Q: The target is a probable nicotinate-nucleotide adenylyltransferase from bacteria, possibly one domain of it. The binder is a nanobody, and both chains are numbered sequentially.
Target sequence: MGSKRIGLFGGSFNPVHLGHLRAALEVRIAFELDTVLMIPSARPPHKPAKSMAPAADRLEMVRLATSATPEILESDMELNRPGLSYTVETIERFQAGVTDTTVFLIIGLDAFREYDTWHRYPDLFRLVPIIVLLRPGKKIVDLPGAGRLIKKQLASDISDQYRFDPSSSSLVHPDLKPVHILEVTRLNISSSHIRRLVKNNISIQFLVPEPVNQYIAKQGFYQ
Starting nanobody: QVQLVESGGGLVRTGGSLRLSCAASGSNLSNLDFKWYRQAPGLQREWIATISYSGRTQYASSVEGRFTGSRENEETVYLYLNNLEPEDTAVYYCEVLDQRILAFYWGQGTQVTVSS

Here is the predicted structure of the unmutated complex.
Amino acid sequence: MGSKRIGLFGGSFNPVHLGHLRAALEVRIAFELDTVLMIPSARPPHKPAKSMAPAADRLEMVRLATSATPEILESDMELNRPGLSYTVETIERFQAGVTDTTVFLIIGLDAFREYDTWHRYPDLFRLVPIIVLLRPGKKIVDLPGAGRLIKKQLASDISDQYRFDPSSSSLVHPDLKPVHILEVTRLNISSSHIRRLVKNNISIQFLVPEPVNQYIAKQGFYQ
Amino acid sequence: QVQLVESGGGLVRTGGSLRLSCAASGSNLSNLDFKWYRQAPGLQREWIATISYSGRTQYASSVEGRFTGSRENEETVYLYLNNLEPEDTAVYYCEVLDQRILAFYWGQGTQVTVSS
């Protein structure tokens, strides 16, 4: 039983949809992960219930959505915490334990661009390799462009010693953990569009797994 | 640390049934995801069932309808093997993921032999 590789895929998942599931599968394959944990974030304080389902229900939707994929599991790790606060403290707690597990943090480009809002964010780049998910686009953000954008941000906030390695599609550093970039299949599906369809009493079939669709209707979310 | 003990294997005739168990021991045994694998001689290890920490179950197509997993508590899961065929002969392993510390554990395995 060799060492294990696990991906932590955080997001609001409000609701989880086929785009999230496809990305989780592609990152698992590309990085040879044994498990991807999909980790719903806590609800921000004072957010209206209509715009965001409760965290426990978003977890249930992830559980329903991943039931056919044994390598992709739900996690309640961040259920009662705002934002992405789990990263530094959780990884430090993990690294204090004696394990042979390699941990990767998986996040979309837009969320990554806001890392300066994360608790103790500079420590994260010492602790864990990060996989930034890039949706292919026409002109706005391609892989070389994403590399330059991330390098510039890292130079400003973390270190000017990151260098882009095109052979691995990664920002590498002599002492800090790499930042990998992965282009995933773009399914033009967004949680905000799904929520709008539900509000207007329009079907969301084929945008989410059917058990998720039924759960949303039964619970009455997003109305 | 989590330690795992599989049990319940043995020799059974075609069409027979067995109940396997996987019992975890250690401190703070919550948020454990259990997976069952099997390995026949000369073959790759095959995933057959998942029992998540919330109790959700999933099965490989090769065993769906014949095998049933259940969770007794946070520490113990069962795998009920029904309508066994000679092709089900293998060592059955339990793997646990402890989500609190992101650690994986394996048991020693239990032999299942199905005779014609």
No laboratory affinity measurement supports anything said here about structure or binding; all of it is computed. With the starting nanobody as the reference, what does L102Y in CDR3 do?

A: It is predicted to be strongly damaging, and the reference stays. In the reference, L102 nestles against the target's L8, F94 and V103, while its backbone hydrogen-bonds to T101. With Y102, the model no longer settles on a way of docking, so there are no new contacts to compare. A likely reason is that tyrosine brings a larger ring and a polar hydroxyl to a mostly nonpolar patch that leucine already suits.

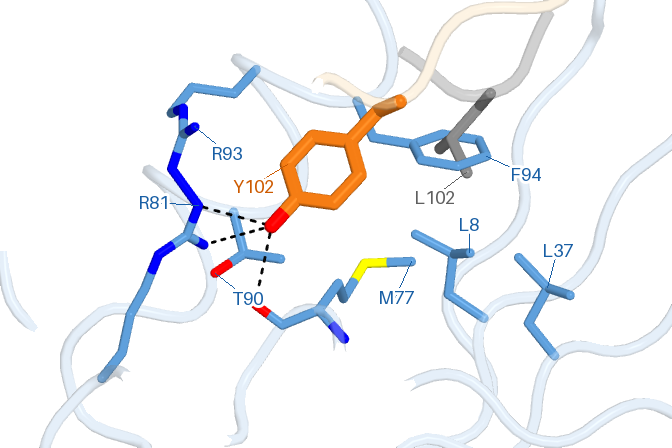
Close-up of L102Y, with the old leucine in gray, the new tyrosine in orange and target residues including L8, R93 and F94 in blue. In every panel, a dashed line is a polar contact in that particular model; a bond that most other predictions lack is treated as absent in the text.

Q: Take S52K in CDR2 together with F104W in CDR3. How does that pair fare?

A: The pair is predicted to be strongly damaging, so the reference is unchanged. S52 hydrogen-bonds to the target's E74, and F104 lies against K4 and I6. The variant gives no dependable docked arrangement. Lysine could in principle attract E74, so charge alone doesn't account for the result; the greater size of both new side chains may be a problem. The two substitutions come together, and neither can be blamed separately.

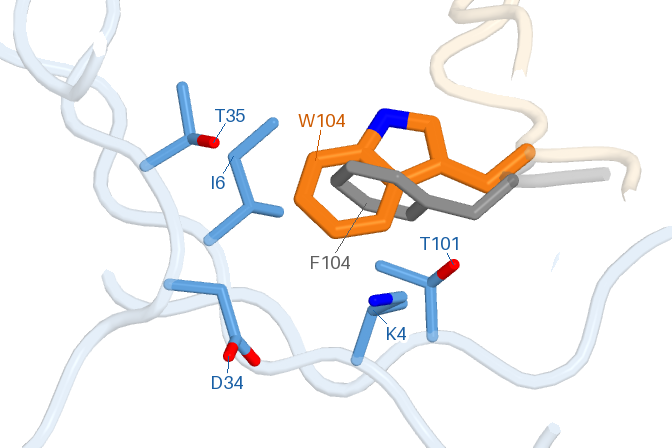
Close-up of F104W beside the target's K4, I6, D34, T35 and T101.

Q: And K35N, in CDR1?

A: This single substitution is also expected to be strongly damaging, and the reference is kept. The side chain of K35 hydrogen-bonds to the backbone of the target's P70. With N35 the predicted docking is lost. Asparagine is shorter and carries no charge, so it may fail to reach the same place, though that is only an inference.

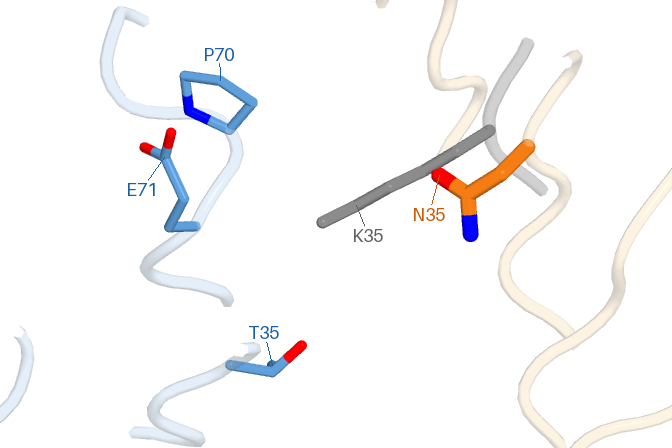
Close-up of K35N beside the target's T35, P70 and E71.

Q: What about I101T, in CDR3?

A: I101T is predicted to be advantageous, and it becomes the new reference. The contacts don't show why. Both I101 and T101 of the nanobody only graze the target's F94, and two contacts elsewhere disappear: K35's hydrogen bond to the backbone of P70, and F104's packing on I6. Threonine is smaller and more polar than isoleucine, which may suit a position with so little to grip. The result also says something about K35: losing its bond to P70 need not ruin a design, so that bond alone can't explain the outcome of K35N.

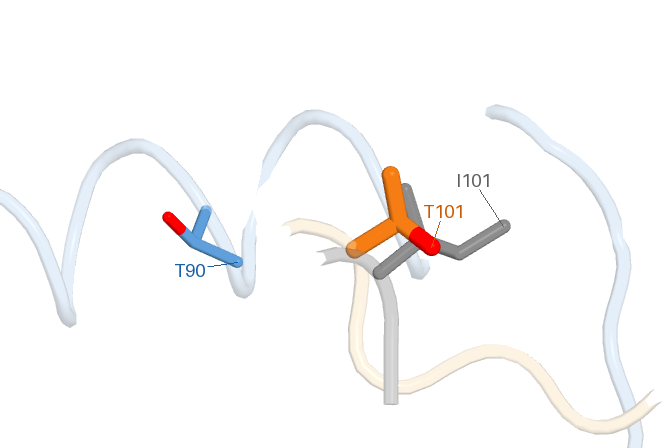
Close-up of I101T near the target's T90.

Q: On that reference, what follows from Y53F in CDR2?

A: Y53F is predicted to be tolerated, with no real change, so it is not carried forward. Y53 lies against the target's E74 and D76, and its side chain hydrogen-bonds to the backbone of D76. F53 keeps the packing but has no hydroxyl, so that bond goes. The aromatic ring probably matters more here than the hydrogen bond does. F104 also regains its packing on I6.

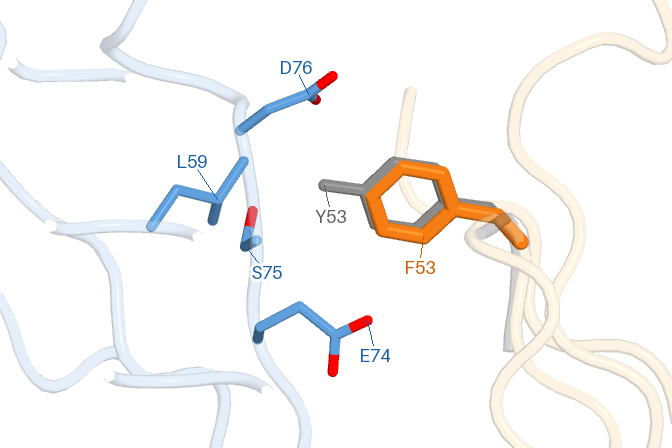
Close-up of Y53F beside the target's L59, E74, S75 and D76.

Q: Next, D33E in CDR1 with R56W in CDR2?

A: Together they are predicted to be strongly damaging, and the reference holds. D33 sits against the target's L73. R56 does much more: it forms a salt bridge with E74, hydrogen-bonds to T66 and packs on R63 and S67, despite carrying the same charge as R63. No reliable docking is predicted for the variant. Tryptophan has no positive charge with which to pair with E74, which is a plausible part of the loss, but the lengthened acid at position 33 may contribute too.

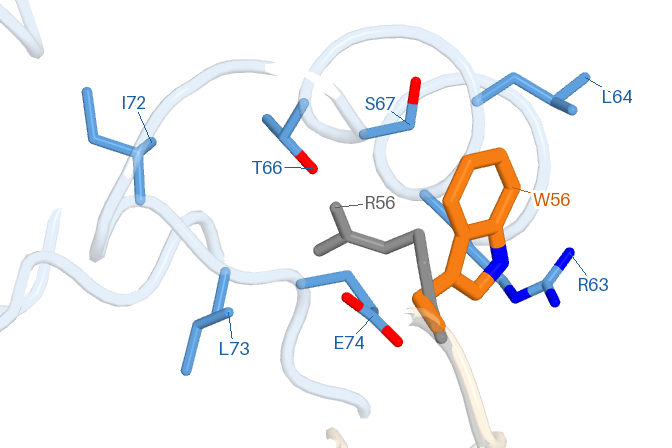
The R56W substitution laid onto the earlier design's pose, beside the target's R63, T66, S67 and E74.

Q: T50D, in CDR2?

A: The prediction is strongly damaging, and the reference remains in place. T50 makes only a light touch on the target's L73, yet with D50 the model finds no consistent way to dock. Placing a negative charge next to a nonpolar leucine is unfavorable in general, and this may be the cause. So slight a contact does not explain the size of the effect.

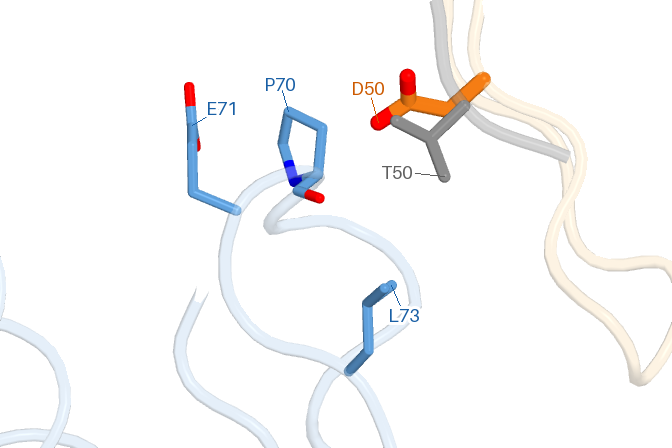
Close-up of T50D beside the target's P70, E71 and L73.

Q: E95D and L97I, both in CDR3, are conservative on paper. What happens?

A: This pair is predicted to be strongly damaging, and the reference does not change. E95 forms a salt bridge with the target's K4, and L97 packs on I6. Both substitutions keep the chemical character and alter the shape: aspartate is shorter than glutamate, and isoleucine branches differently from leucine. The docking is no longer predicted with any assurance, which suggests that fit matters in this region as well as charge and greasiness. Which of the two does the harm is unresolved.

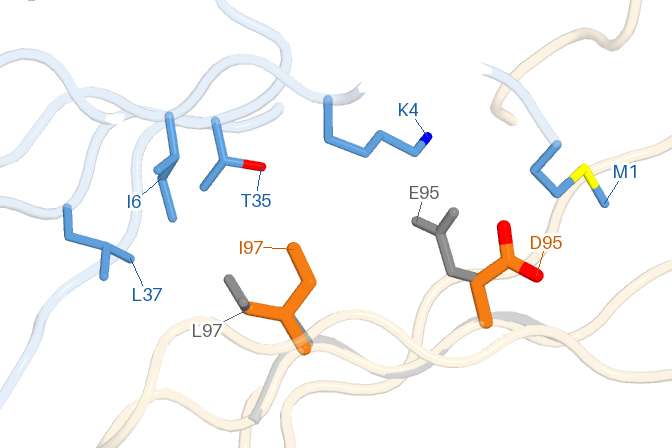
The L97I and E95D substitutions laid onto the earlier design's pose, beside the target's K4, I6 and L37.

Q: N31H in CDR1 with S52T in CDR2?

A: The combination is predicted to be advantageous, and both substitutions enter the reference. H31 keeps the hydrogen bond that N31 makes to the target's D76. T52 keeps the bond to E74 and now packs against it as well. Threonine's extra methyl group probably supplies that added contact, but the pair was tried as one, so the gain can't be assigned to either position.

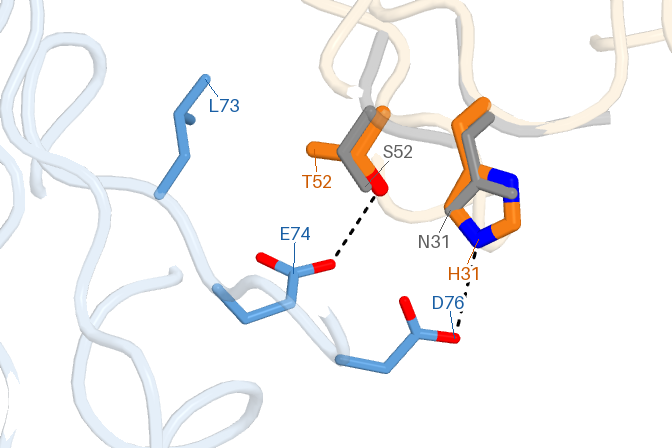
Close-up of S52T and N31H beside the target's L73, E74 and D76.

Q: Back to position 102, this time with L102F?

A: L102F is predicted to be damaging, though less drastically than the strongest losses so far, and the reference keeps its leucine. The contact list would suggest the opposite. F102 touches more of the target than L102 does, adding I6, L37, M77 and V98 to L8, F94 and V103, and the backbone bond to T101 survives. K35 even regains its bond to the backbone of P70, while F104 loses its packing on T101. So the contacts don't explain the drop. Since tyrosine also did badly here, a ring may simply be too bulky for this site.

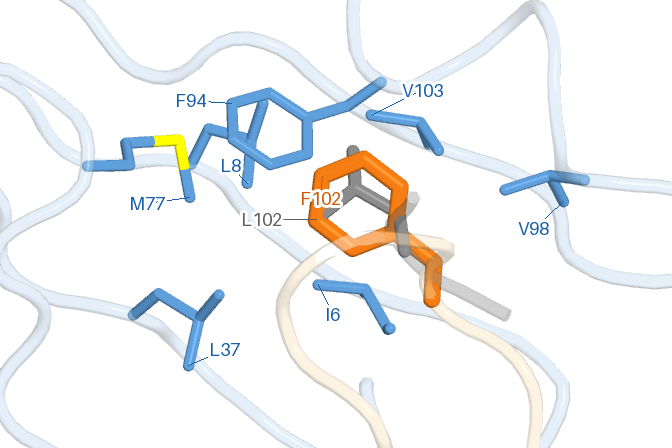
Close-up of L102F beside the target's L8, L37, M77, F94 and V103.

Q: Y53F returns, now joined by Q58N, also in CDR2. The outcome?

A: The two are predicted to be tolerated, level with the reference, which stays. F53 again keeps its packing on E74 and D76 without the hydrogen bond. Q58's side chain bonds to the backbone of the target's T66, S67 and T69 and packs on S67 and P70; the shorter N58 keeps only the bond to S67 and the contact with P70. R56 gains a bond to the backbone of T69. Much of what Q58 does therefore seems dispensable.

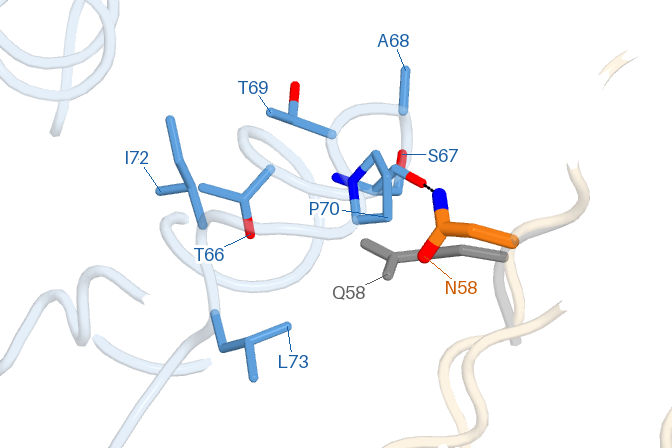
Close-up of Q58N beside the target's T66, S67, T69 and P70.

Q: Then Q58L with E95W, which is in CDR3?

A: That pair is predicted to be strongly damaging, and the reference stands. Leucine can't replace the hydrogen bonds Q58 makes to the target's backbone, and tryptophan can't form the salt bridge that links E95 to K4. No trustworthy docking emerges. Loss of the negative charge facing K4 is a reasonable suspect, but the substitutions are not separated.

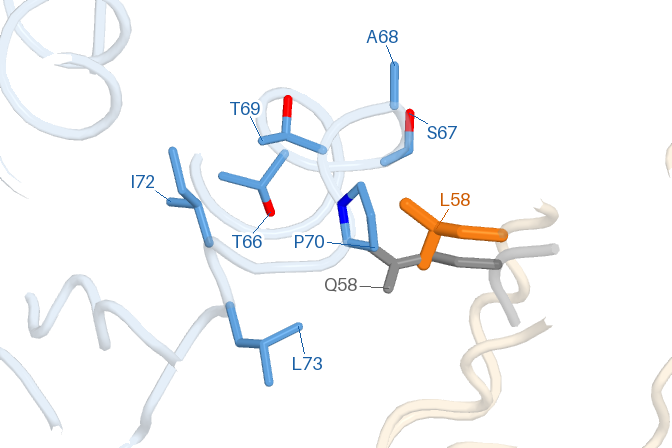
Close-up of Q58L beside the target's S67, T69, P70 and L73.

Q: Y53W?

A: Y53W is predicted to be tolerated, about equal to the reference, and is not adopted. W53 still packs on the target's D76, swaps its packing on E74 for L59, and hydrogen-bonds to the backbone of E74 instead of D76. S54 loses a bond to R63. Phenylalanine was tolerated here as well, so the position appears to accept any of these aromatic rings.

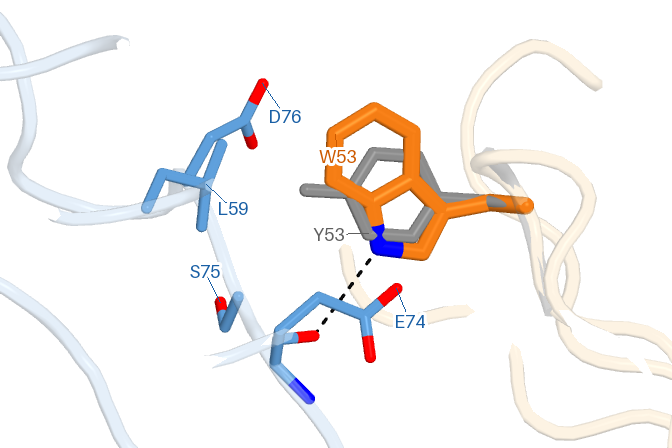
Close-up of Y53W beside the target's L59, E74, S75 and D76.

Q: What if position 53 becomes a lysine, Y53K, alongside R56H?

A: The prediction is strongly damaging, and the reference is retained. K53 gains a salt bridge with the target's D76, and H56 still packs on R63 and S67 and hydrogen-bonds to R63. Around them, however, H31 loses its bond to D76, T52 its bond to E74 and S54 its bond to R63. One new charge pair apparently doesn't make up for the missing ring and the neighboring bonds, although R56H may share the responsibility.

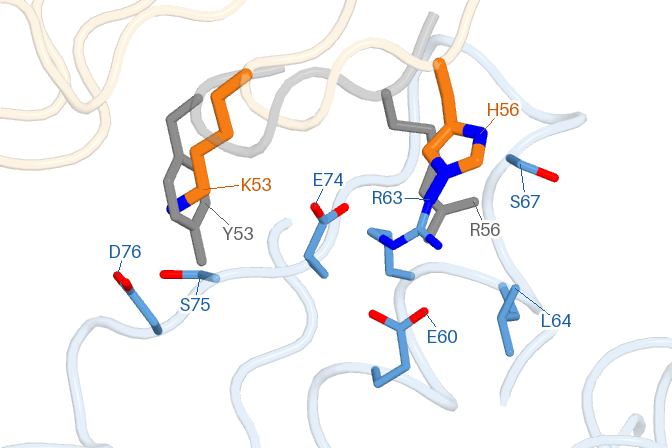
Close-up of R56H and Y53K beside the target's R63, S67, E74 and D76.

Q: Q58S with R100S, the latter in CDR3?

A: This pair is predicted to be advantageous, and both serines join the reference. S58 only brushes the target's S67, giving up the bonds and packing of Q58, while R56 gains a bond to the backbone of S67. R100 has no lasting contact with the target; S100 makes a backbone hydrogen bond to R93. Removing a positive charge near the like-charged R93 may help, but the pair doesn't show which serine matters.

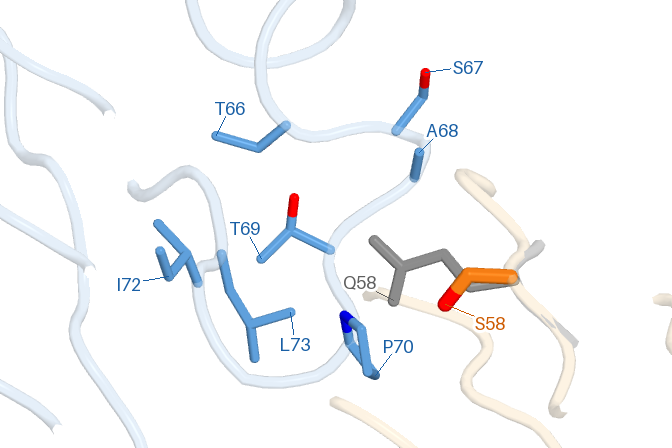
Close-up of Q58S beside the target's T66, S67, T69 and P70.

Q: And S58F with A103I, in CDR3?

A: They are predicted to be damaging together, so the reference keeps S58 and A103. F58 spreads over the target's S67, A68, T69, P70 and L73, far more than S58 touches. Meanwhile T52 loses its bond to and packing on E74, D33 loses L73, and I103 drops the faint touches A103 made on T99 and T101. The bulky ring may gain its own contacts at its neighbors' expense, though A103I could also contribute.

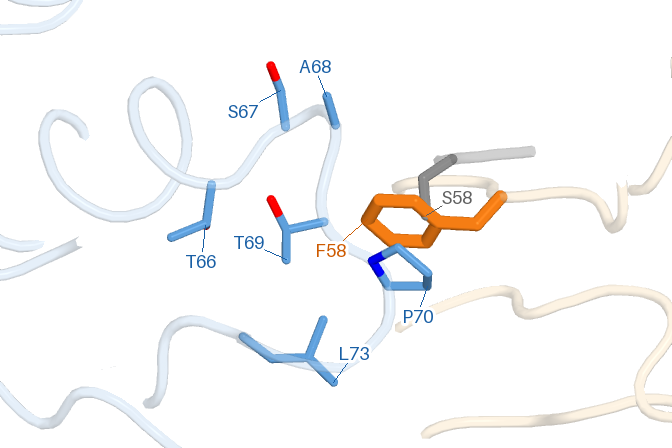
Close-up of S58F beside the target's S67, T69, P70 and L73.

Q: Which design comes out best overall?

A: The last reference, carrying N31H, S52T, Q58S, R100S and I101T. It is predicted to be far better than the starting nanobody, with a confidently modelled interface.
Best design: QVQLVESGGGLVRTGGSLRLSCAASGSNLSHLDFKWYRQAPGLQREWIATITYSGRTSYASSVEGRFTGSRENEETVYLYLNNLEPEDTAVYYCEVLDQSTLAFYWGQGTQVTVSS

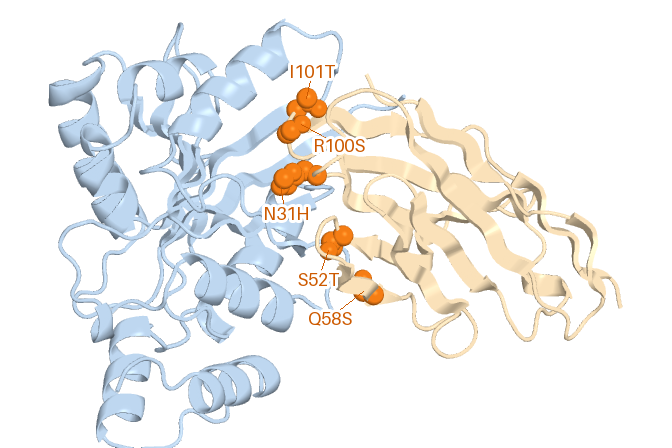
The whole final complex, with the target in pale blue, the nanobody in pale orange and the side chains that differ from the start as orange spheres.

Q: So what does this target want from a binder?

A: The predictions favor matching its charges around a nonpolar center. In CDR3, a leucine at 102 suits the target's L8 and V103, and both larger rings tried there do worse. E95 faces K4 and L97 meets I6; every change at these two positions fails, but always in a pair, so keeping both is the cautious choice.

In CDR2, R56 pairs with E74 and also bonds to the backbone of the 66 to 72 stretch. Both of its replacements fail, again in company. Position 53 wants an aromatic ring against D76: tyrosine, phenylalanine and tryptophan perform alike, while lysine appears only in a failed pair. T52 and H31 keep hydrogen bonds to E74 and D76 in the best design. Position 58 seems to prefer something small and polar, since the variants with leucine or phenylalanine there lose ground, though each has a partner substitution.

What to avoid is an acid at 50, an asparagine at 35 and, more generally, judging a substitution by how much it touches. L102F and S58F both add contacts in variants that are predicted to bind less well, while I101T improves the prediction with almost no contact of its own.